# Fitting a minibinder to a lipocalin-like protein

The surface covered here, on a lipocalin-like protein from Algoriphagus, consists of an exposed strand edge and neighboring loops, with aromatic side chains set among charged ones. An 83-residue minibinder meets it with a helix, a loop and a small sheet. All structures are computed, and each mutation's effect is inferred from those predictions rather than measured.

Target: MKISFNLVLVVFLFSNRTCSQSINENLIGHWLYVGTEETKKGEIECPDLLVLNKNGNYSILNDCYGGDIENPIVEQGQWKFDPKENKILLTNRKFFGNYIFHDSVPILQLYVKMSTDKLLNICFDREECIIENYENILG

Starting binder: RRILDDLEEFLKDLGNIPSDEIADIIEEVYETAKRSNTRLEFPLDDDDDDDDEELYLLVKIRRNGKSYEIFVSTKREPKEDDQ

A model of the two together, with the target as the first chain:
């Protein structure tokens, strides 16, 4: 009887860890940019497609701004999720396409505001958050 | 400001774009970058021999916290109404 209480606690801890892995699985997908809260539905021309793969690789595709139909990948690298701060980290960032003029950061942080199997709402600045809305095109 | 200096140098190297047109492009990119992520398209009239195609400068601006990433490409498109 005494040992059974400790066993129950261990099972409870394992269950909590499984829930955290669920959150990461919701981020896997093909995320089409659909704008901000002020963008009318269906009015984004040449939207970015953000691909978050299960193997930890990401790609950003655009066939107008930076890329073209034959070479649509404009950015790629690795991604991971920080559950403590609820953010996606894009690392080892490689840029492709015609030209990029920027103060590029080595690690791009995407603060997750909402994440479901169909919707991903992120912002690039925790303090001045302009929410960027993405929709899963394969989910 | 340094990002816009790099864009200006690119526009100067691209071709025979008048300096006042370059200044107008830089000003619009500067004002648009302050507001949001956005997409800009500028027709370029430096091509003096091809009436069937237009050259465009495409500019996408991504805000990433306190910094901006500016993606630039060019494309040629057939004119939409050459009746």
């Amino acid at each position: 009887m005494k040992i059974s209480f400790n066993l129950v606690l261990v099972v409870f801890l394992f269950s909590n860890r499984t829930c955290s892995q669920s959150i990461n699985e919701n981020l896997i997908g093909h995320w089409l940019y659909v704008g901000t809260e002020e963008t009318k539905k269906g009015e984004i021309e040449c939207p970015d497609l953000l691909v978050l793969n299960k193997n930890g690789n990401y790609s950003i595709l655009n066939d107008c701004y930076g890329g073209d139909i034959e070479n649509p990948i404009v950015e790629q690298g690795q991604w991971k999720f920080d559950p403590k701060e609820n953010k996606i980290l894009l690392t080892n960032r490689k840029f492709f396409g015609n030209y990029i003029f920027h103060d590029s950061v080595p690690i791009l942080q995407l603060y997750v505001k909402m994440s479901t199997d169909k919707l991903l709402n992120i912002c690039f600045d925790r303090e001045e958050c302009i929410i960027e809305n993405y929709e899963n095109i394969l989910g | 400001r340094r990002i816009l200096d790099d864009l200006e140098e690119f526009l100067k190297d691209l071709g025979n774009i008048p300096s006042d047109e370059i200044a107008d492009i830089i000003e619009e990119v500067y004002e648009t970058a302050k507001r949001s992520n956005t997409r800009l398209e500028f027709p370029l009239d430096d091509d003096d021999d091809d009436d069937d195609e237009e050259l465009y400068l495409l500019v996408k601006i991504r805000r990433n916290g306190k910094s901006y990433e500016i993606f630039v490409s060019t494309k040629r498109e057939p004119k939409e109404d050459d009746q």

Mutations always refer to the binder. Each mutant is compared with the current lead, initially the starting design.

## The paired strands and their flanks

The first mutant combines I3P, R62V and S73A. I3 rests on target F101, H102 and D103, R62 forms a salt bridge with target E75, and S73 hydrogen-bonds to the target's C64 backbone. The mutant scores below the lead, with no reliable placement on the target. Losing the salt bridge may matter, but the mutations cannot be separated.

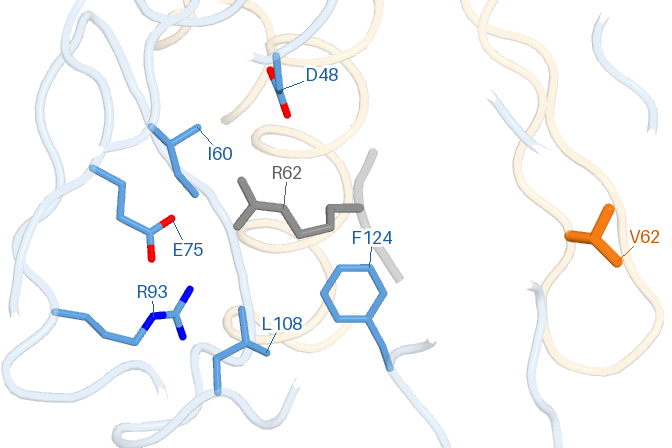
R62V on the lead's pose near target E75, R93 and F124, with the old side chain gray, the new one orange and target residues blue. These views use one predicted model apiece and draw its polar contacts as dashes; a bond that most other predictions lack is treated as absent in the text.

F10W enlarges a ring lying against target Y99 and F101, while E69L removes a salt bridge to target R93. The pair is predicted to impair binding. Its pose is uncertain, though leucine clearly cannot supply glutamate's charge.

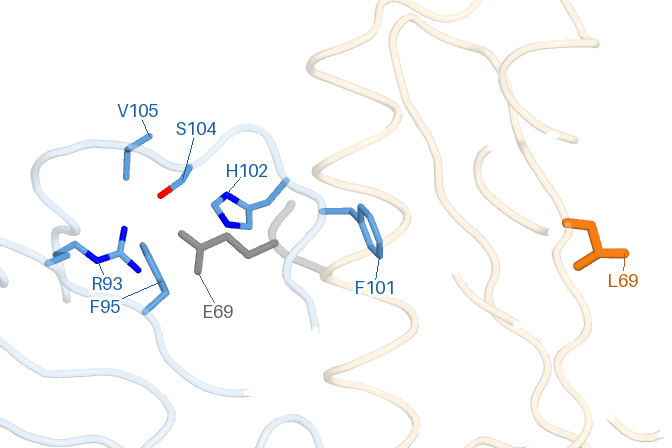
E69L, overlaid on the lead's pose near target R93, F95 and H102.

Next come R62M, F71W and T74S. R62 pairs with target E75, F71 lies against target F95 and I100, and T74 grazes target N98. Predicted affinity decreases, and no dependable complex emerges. Methionine lacks the charge, and tryptophan may be too bulky.

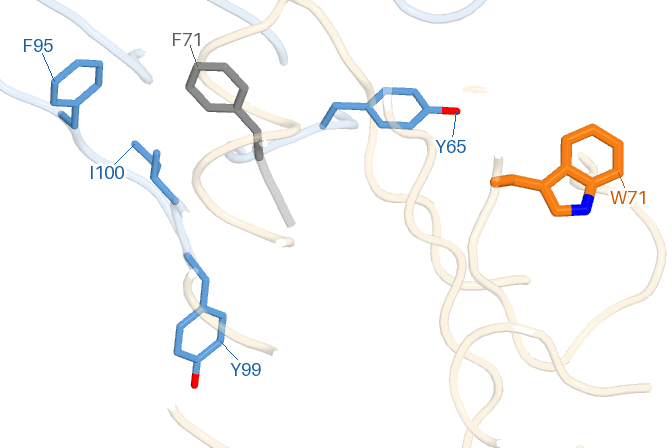
F71W, overlaid on the lead's pose near target Y65, F95 and I100.

L7F alters a helix contact with target F101, and F71N replaces the ring beside target F95 and I100. Together they are predicted to be damaging. The binding mode is unresolved, but a small polar amide plausibly suits this oily patch poorly.

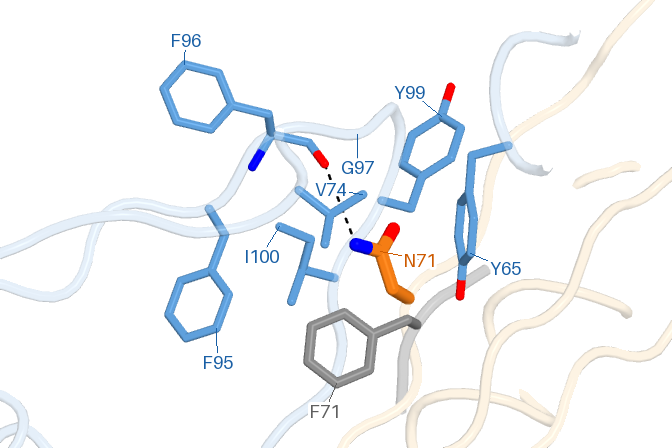
F71N among target Y65, V74, F95 and I100.

## The loop and the sheet face

N37E and S73A change residues that hydrogen-bond to target E132 and the target's C64 backbone, respectively. This mutant scores below the lead and has no trustworthy pose. Placing glutamate beside glutamate could cause repulsion.

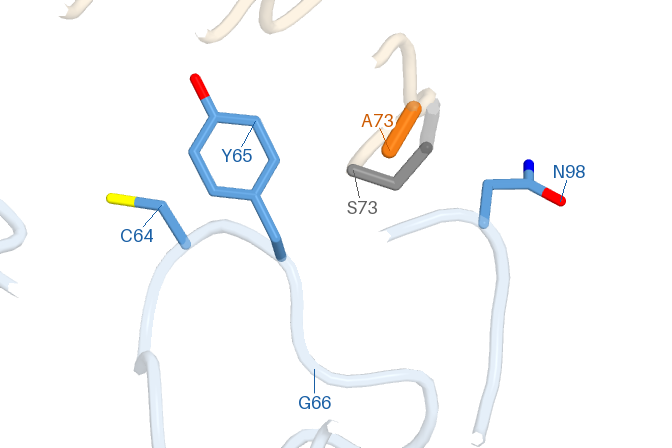
S73A beside target C64 and Y65.

I3L, R63H and V72S alter, in turn, the helix contact with target F101 through D103, a salt bridge to target E128, and packing against target Y99 and F101. They are predicted to be harmful, leaving the binder's placement unclear. V72 also pairs its backbone with target Y99, and serine may support that strand less well than valine.

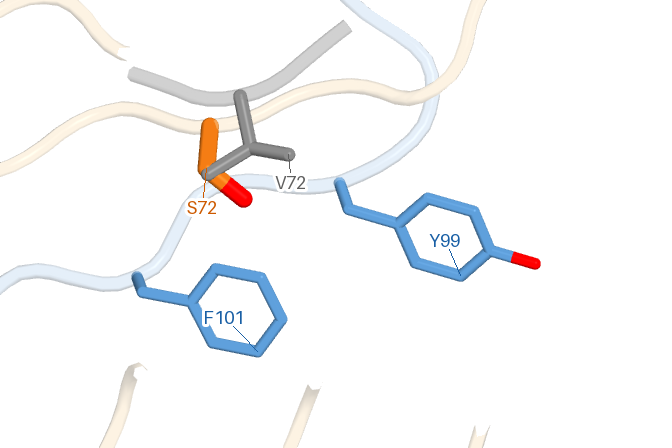
V72S beside target Y99 and F101.

Another mutant carries N37I, L40E and R63I. N37 bonds to target E132, L40 brushes target Y65, and R63 pairs with target E128. Predicted affinity falls, without a convincing pose. Isoleucine's side chain can make neither polar contact, which may contribute.

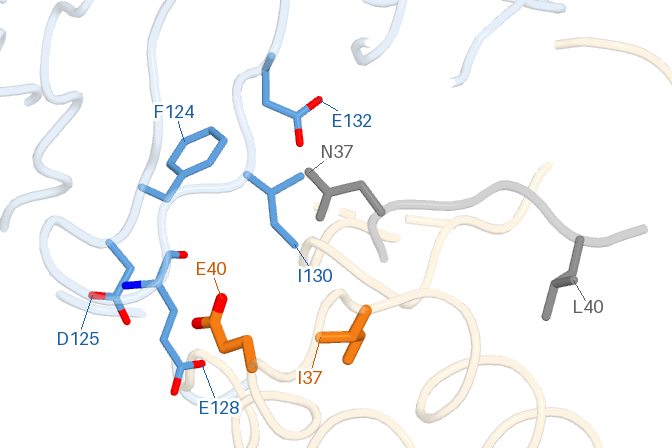
N37I and L40E, overlaid on the lead's pose, with target F124, E128 and E132.

L40P, K60R and F71V change the light contact with target Y65, a salt bridge to target D48, and the ring against target F95 and I100. The combination is predicted to impair binding, and the model cannot place it confidently. Arginine keeps the charge, but proline can disrupt a strand and valine fills less space than phenylalanine.

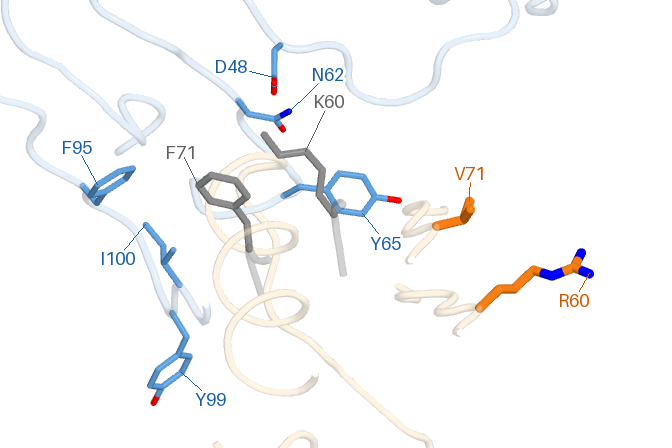
F71V and K60R, overlaid on the lead's pose near target D48, Y65 and F95.

L58G and V72A trim side chains resting on target Y65 and on target Y99 and F101, while Y68F changes one skimming target H102 and D103. The mutant scores below the lead, with no settled pose. Lost nonpolar surface is a possible cause. The starting design remains the current lead.

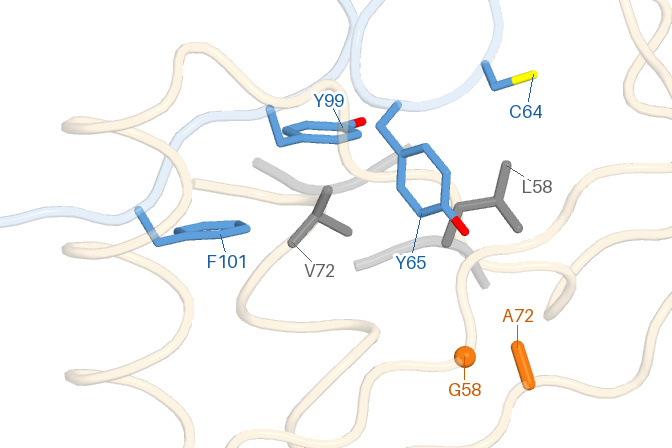
V72A and L58G, overlaid on the lead's pose near target Y65, Y99 and F101.

## The first helix and the third strand

I3P now appears with D6E and E77V. I3 touches target F101 through D103, D6 touches target F101, and E77 has no lasting contact. Predicted affinity increases, and all three are carried forward. P3 and E6 keep the same partners, and V77 still makes no stable contact. Elsewhere, binder R39 leaves target Y65, gaining a hydrogen bond to target Y33 and a salt bridge to target D48, while binder N37 settles against target F124.

Proline is often accommodated in a helix's first turn, which may explain why it fits here. I3P also belonged to a lower-scoring mutant, so a group's outcome is no verdict on each member.

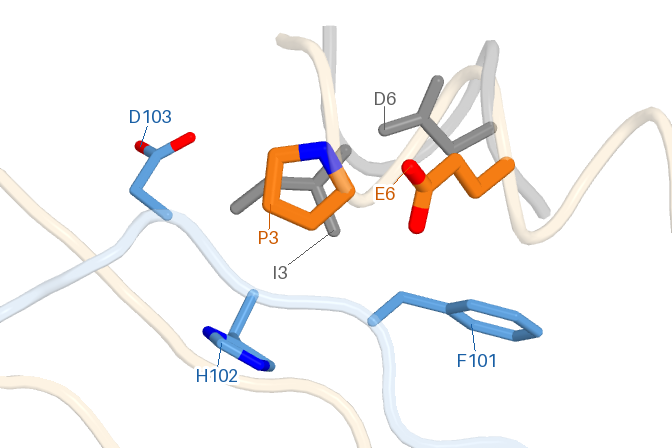
I3P and D6E beside target F101, H102 and D103.

Y68L replaces a residue grazing target F101 through D103. It comes with S73A, which removes a hydroxyl bonded to the target's C64 backbone, next to target Y65. The pair is predicted to improve binding and joins the current lead. L68 remains a light contact, while A73 nestles against target C64 and Y65. Binder R39 and K75 gain hydrogen bonds to the target backbone at C46 and E45, respectively, although binder I70 loses its packing on target F101. A methyl group may be enough at position 73, but the earlier setbacks with S73A suggest that context matters.

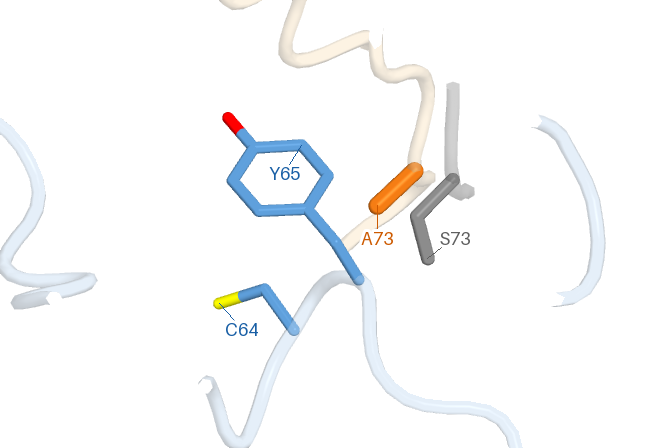
S73A against target C64 and Y65.

## The rim and the helix face

N37I changes the loop residue now resting on target F124, and E54D shortens a residue with no persistent target contact. This mutant scores below the current lead. I37 touches target F124 and E132, but binder R39 and N64 lose hydrogen bonds to the target backbone at C46 and I107. A branched side chain in the loop may shift contacts elsewhere.

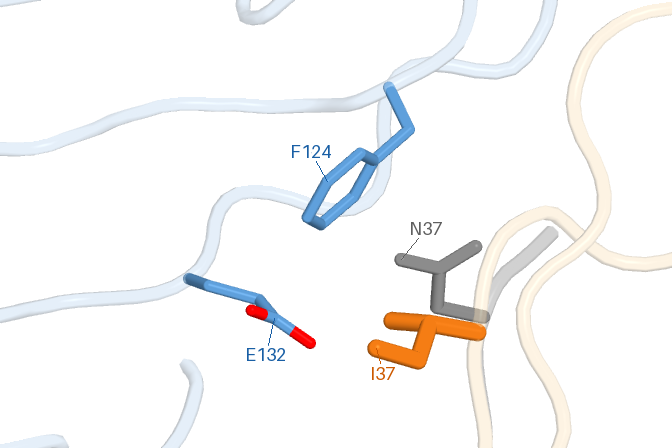
N37I beside target F124 and E132.

The next mutant carries E6M, N37G and N64I. E6 lies on target F101, N37 on target F124, and N64 touches target L108 while bonding to the target's I107 backbone. The set is predicted to be advantageous and becomes the current lead. M6 stays on target F101, G37 gives up its contact, and I64 trades the hydrogen bond for packing on target V105 as well as L108. Binder K75 gains a salt bridge to target E45, though binder E41 also approaches that like charge. Nonpolar side chains at 6 and 64 plausibly match their nonpolar partners better, but neither is tested alone.

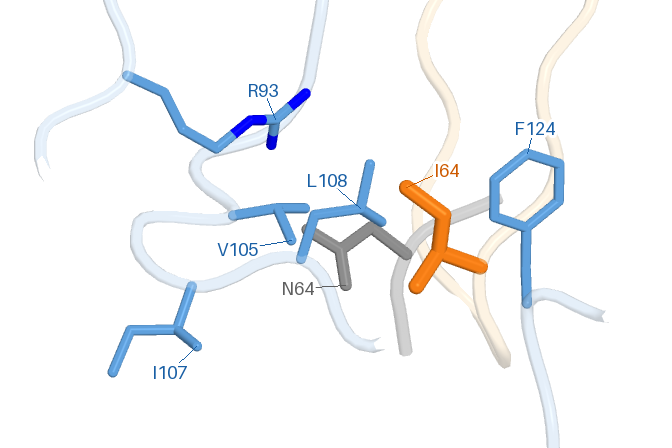
N64I near target V105, I107 and L108.

M6E returns glutamate to the contact with target F101, while G37I adds bulk where glycine makes no regular contact. Predicted affinity decreases. E6 still meets target F101, and I37 only brushes target E38. The ring may prefer methionine, or the loop may benefit from glycine's flexibility.

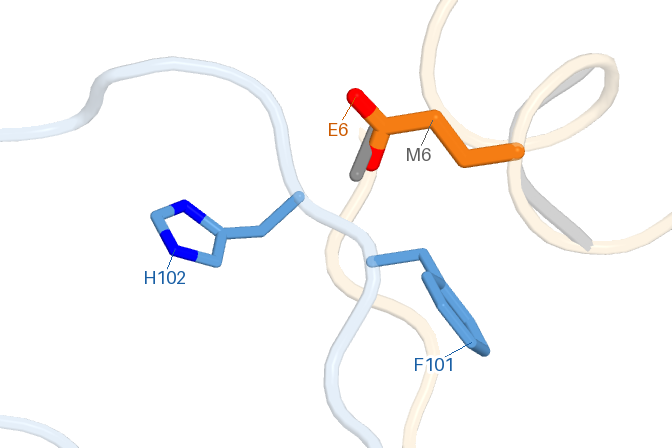
M6E beside target F101 and H102.

M6E, again at target F101, is next combined with S36P, at a residue touching target I130, and E80A, which has no steady target partner. The mutant is predicted to impair binding. E6 and P36 retain those contacts and A80 adds none, but binder R39 loses its packing on target Y33 and its salt bridge to target D48. Both this mutant and the previous one contain M6E, supporting a preference for methionine without proving it.

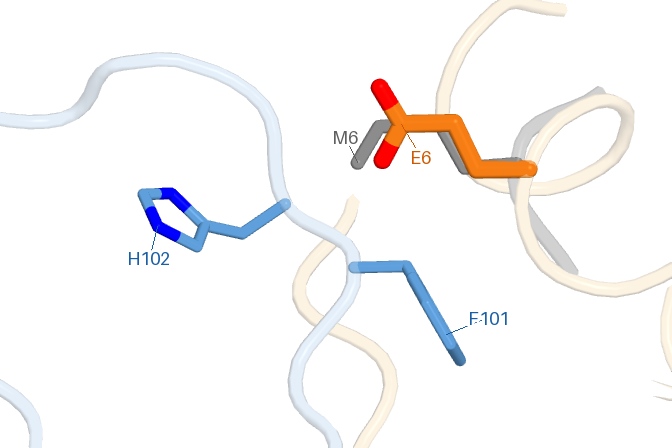
M6E with target F101 and H102.

## The charged contacts

P43E changes a residue without a stable target contact. E69Q neutralizes one that touches target H102 and bridges to target R93, close to target E75. Predicted affinity drops sharply. Q69 keeps only the H102 contact, and E43 finds no partner. Binder R62, F71 and K75 also lose contacts with target L108, F95 and E45, respectively. As with E69L, the missing charge is a likely cause, although P43E could disturb the binder's own sheet.

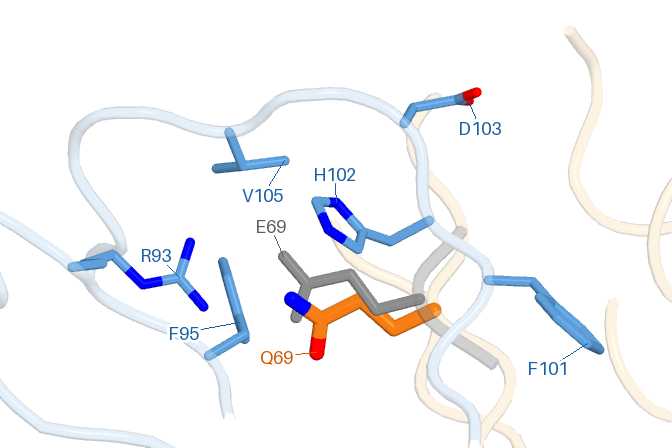
E69Q near target R93, F95 and H102.

P3K, R39F and A73I alter the helix contact with target F101 through D103, the arginine held by target Y33 and D48, and the methyl against target C64 and Y65. This mutant scores far below the current lead and has no credible pose. Phenylalanine cannot reproduce arginine's polar bonds, and isoleucine may crowd position 73.

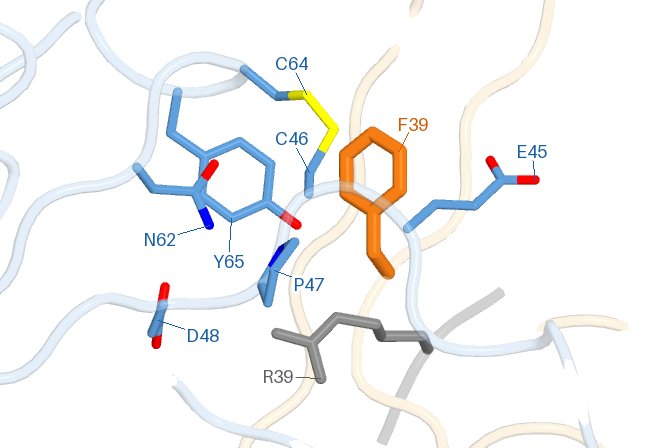
R39F near target E45, D48 and Y65.

## What this target wants

The best design overall carries I3P, D6M, N37G, N64I, Y68L, S73A and E77V. It scores far above the start, with a confidently predicted interface.

Final binder: RRPLDMLEEFLKDLGNIPSDEIADIIEEVYETAKRSGTRLEFPLDDDDDDDDEELYLLVKIRRIGKSLEIFVATKRVPKEDDQ

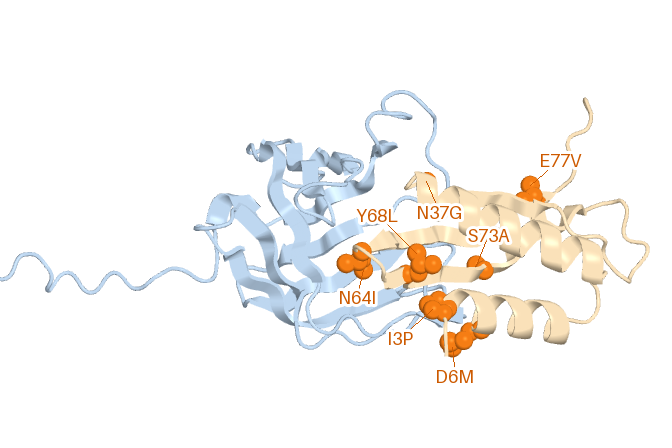
The final complex, with the target pale blue, the binder pale orange and side chains that differ from the start as orange spheres.

The predictions favor a binder strand whose L68, I70 and V72 pair through their backbones with target D103, F101 and Y99. Around it they favor nonpolar packing: binder P3, M6, L7, F10 and V72 on target F101, binder F71 among target Y65, V74, F95 and I100, and binder I64 on target V105 and L108. Binder L58 and a small A73 cover target C64 and Y65.

The favored charges are complementary: binder R39 and K60 face target D48, binder R62 faces target E75, binder K75 faces target E45, and binder E69 faces target R93.

The predictions argue against removing the charge at binder 39, 62 or 69, replacing F71, shrinking V72, returning position 6 to glutamate, or putting isoleucine at 37 or 73. Because every mutant combines mutations, each of these preferences remains an inference.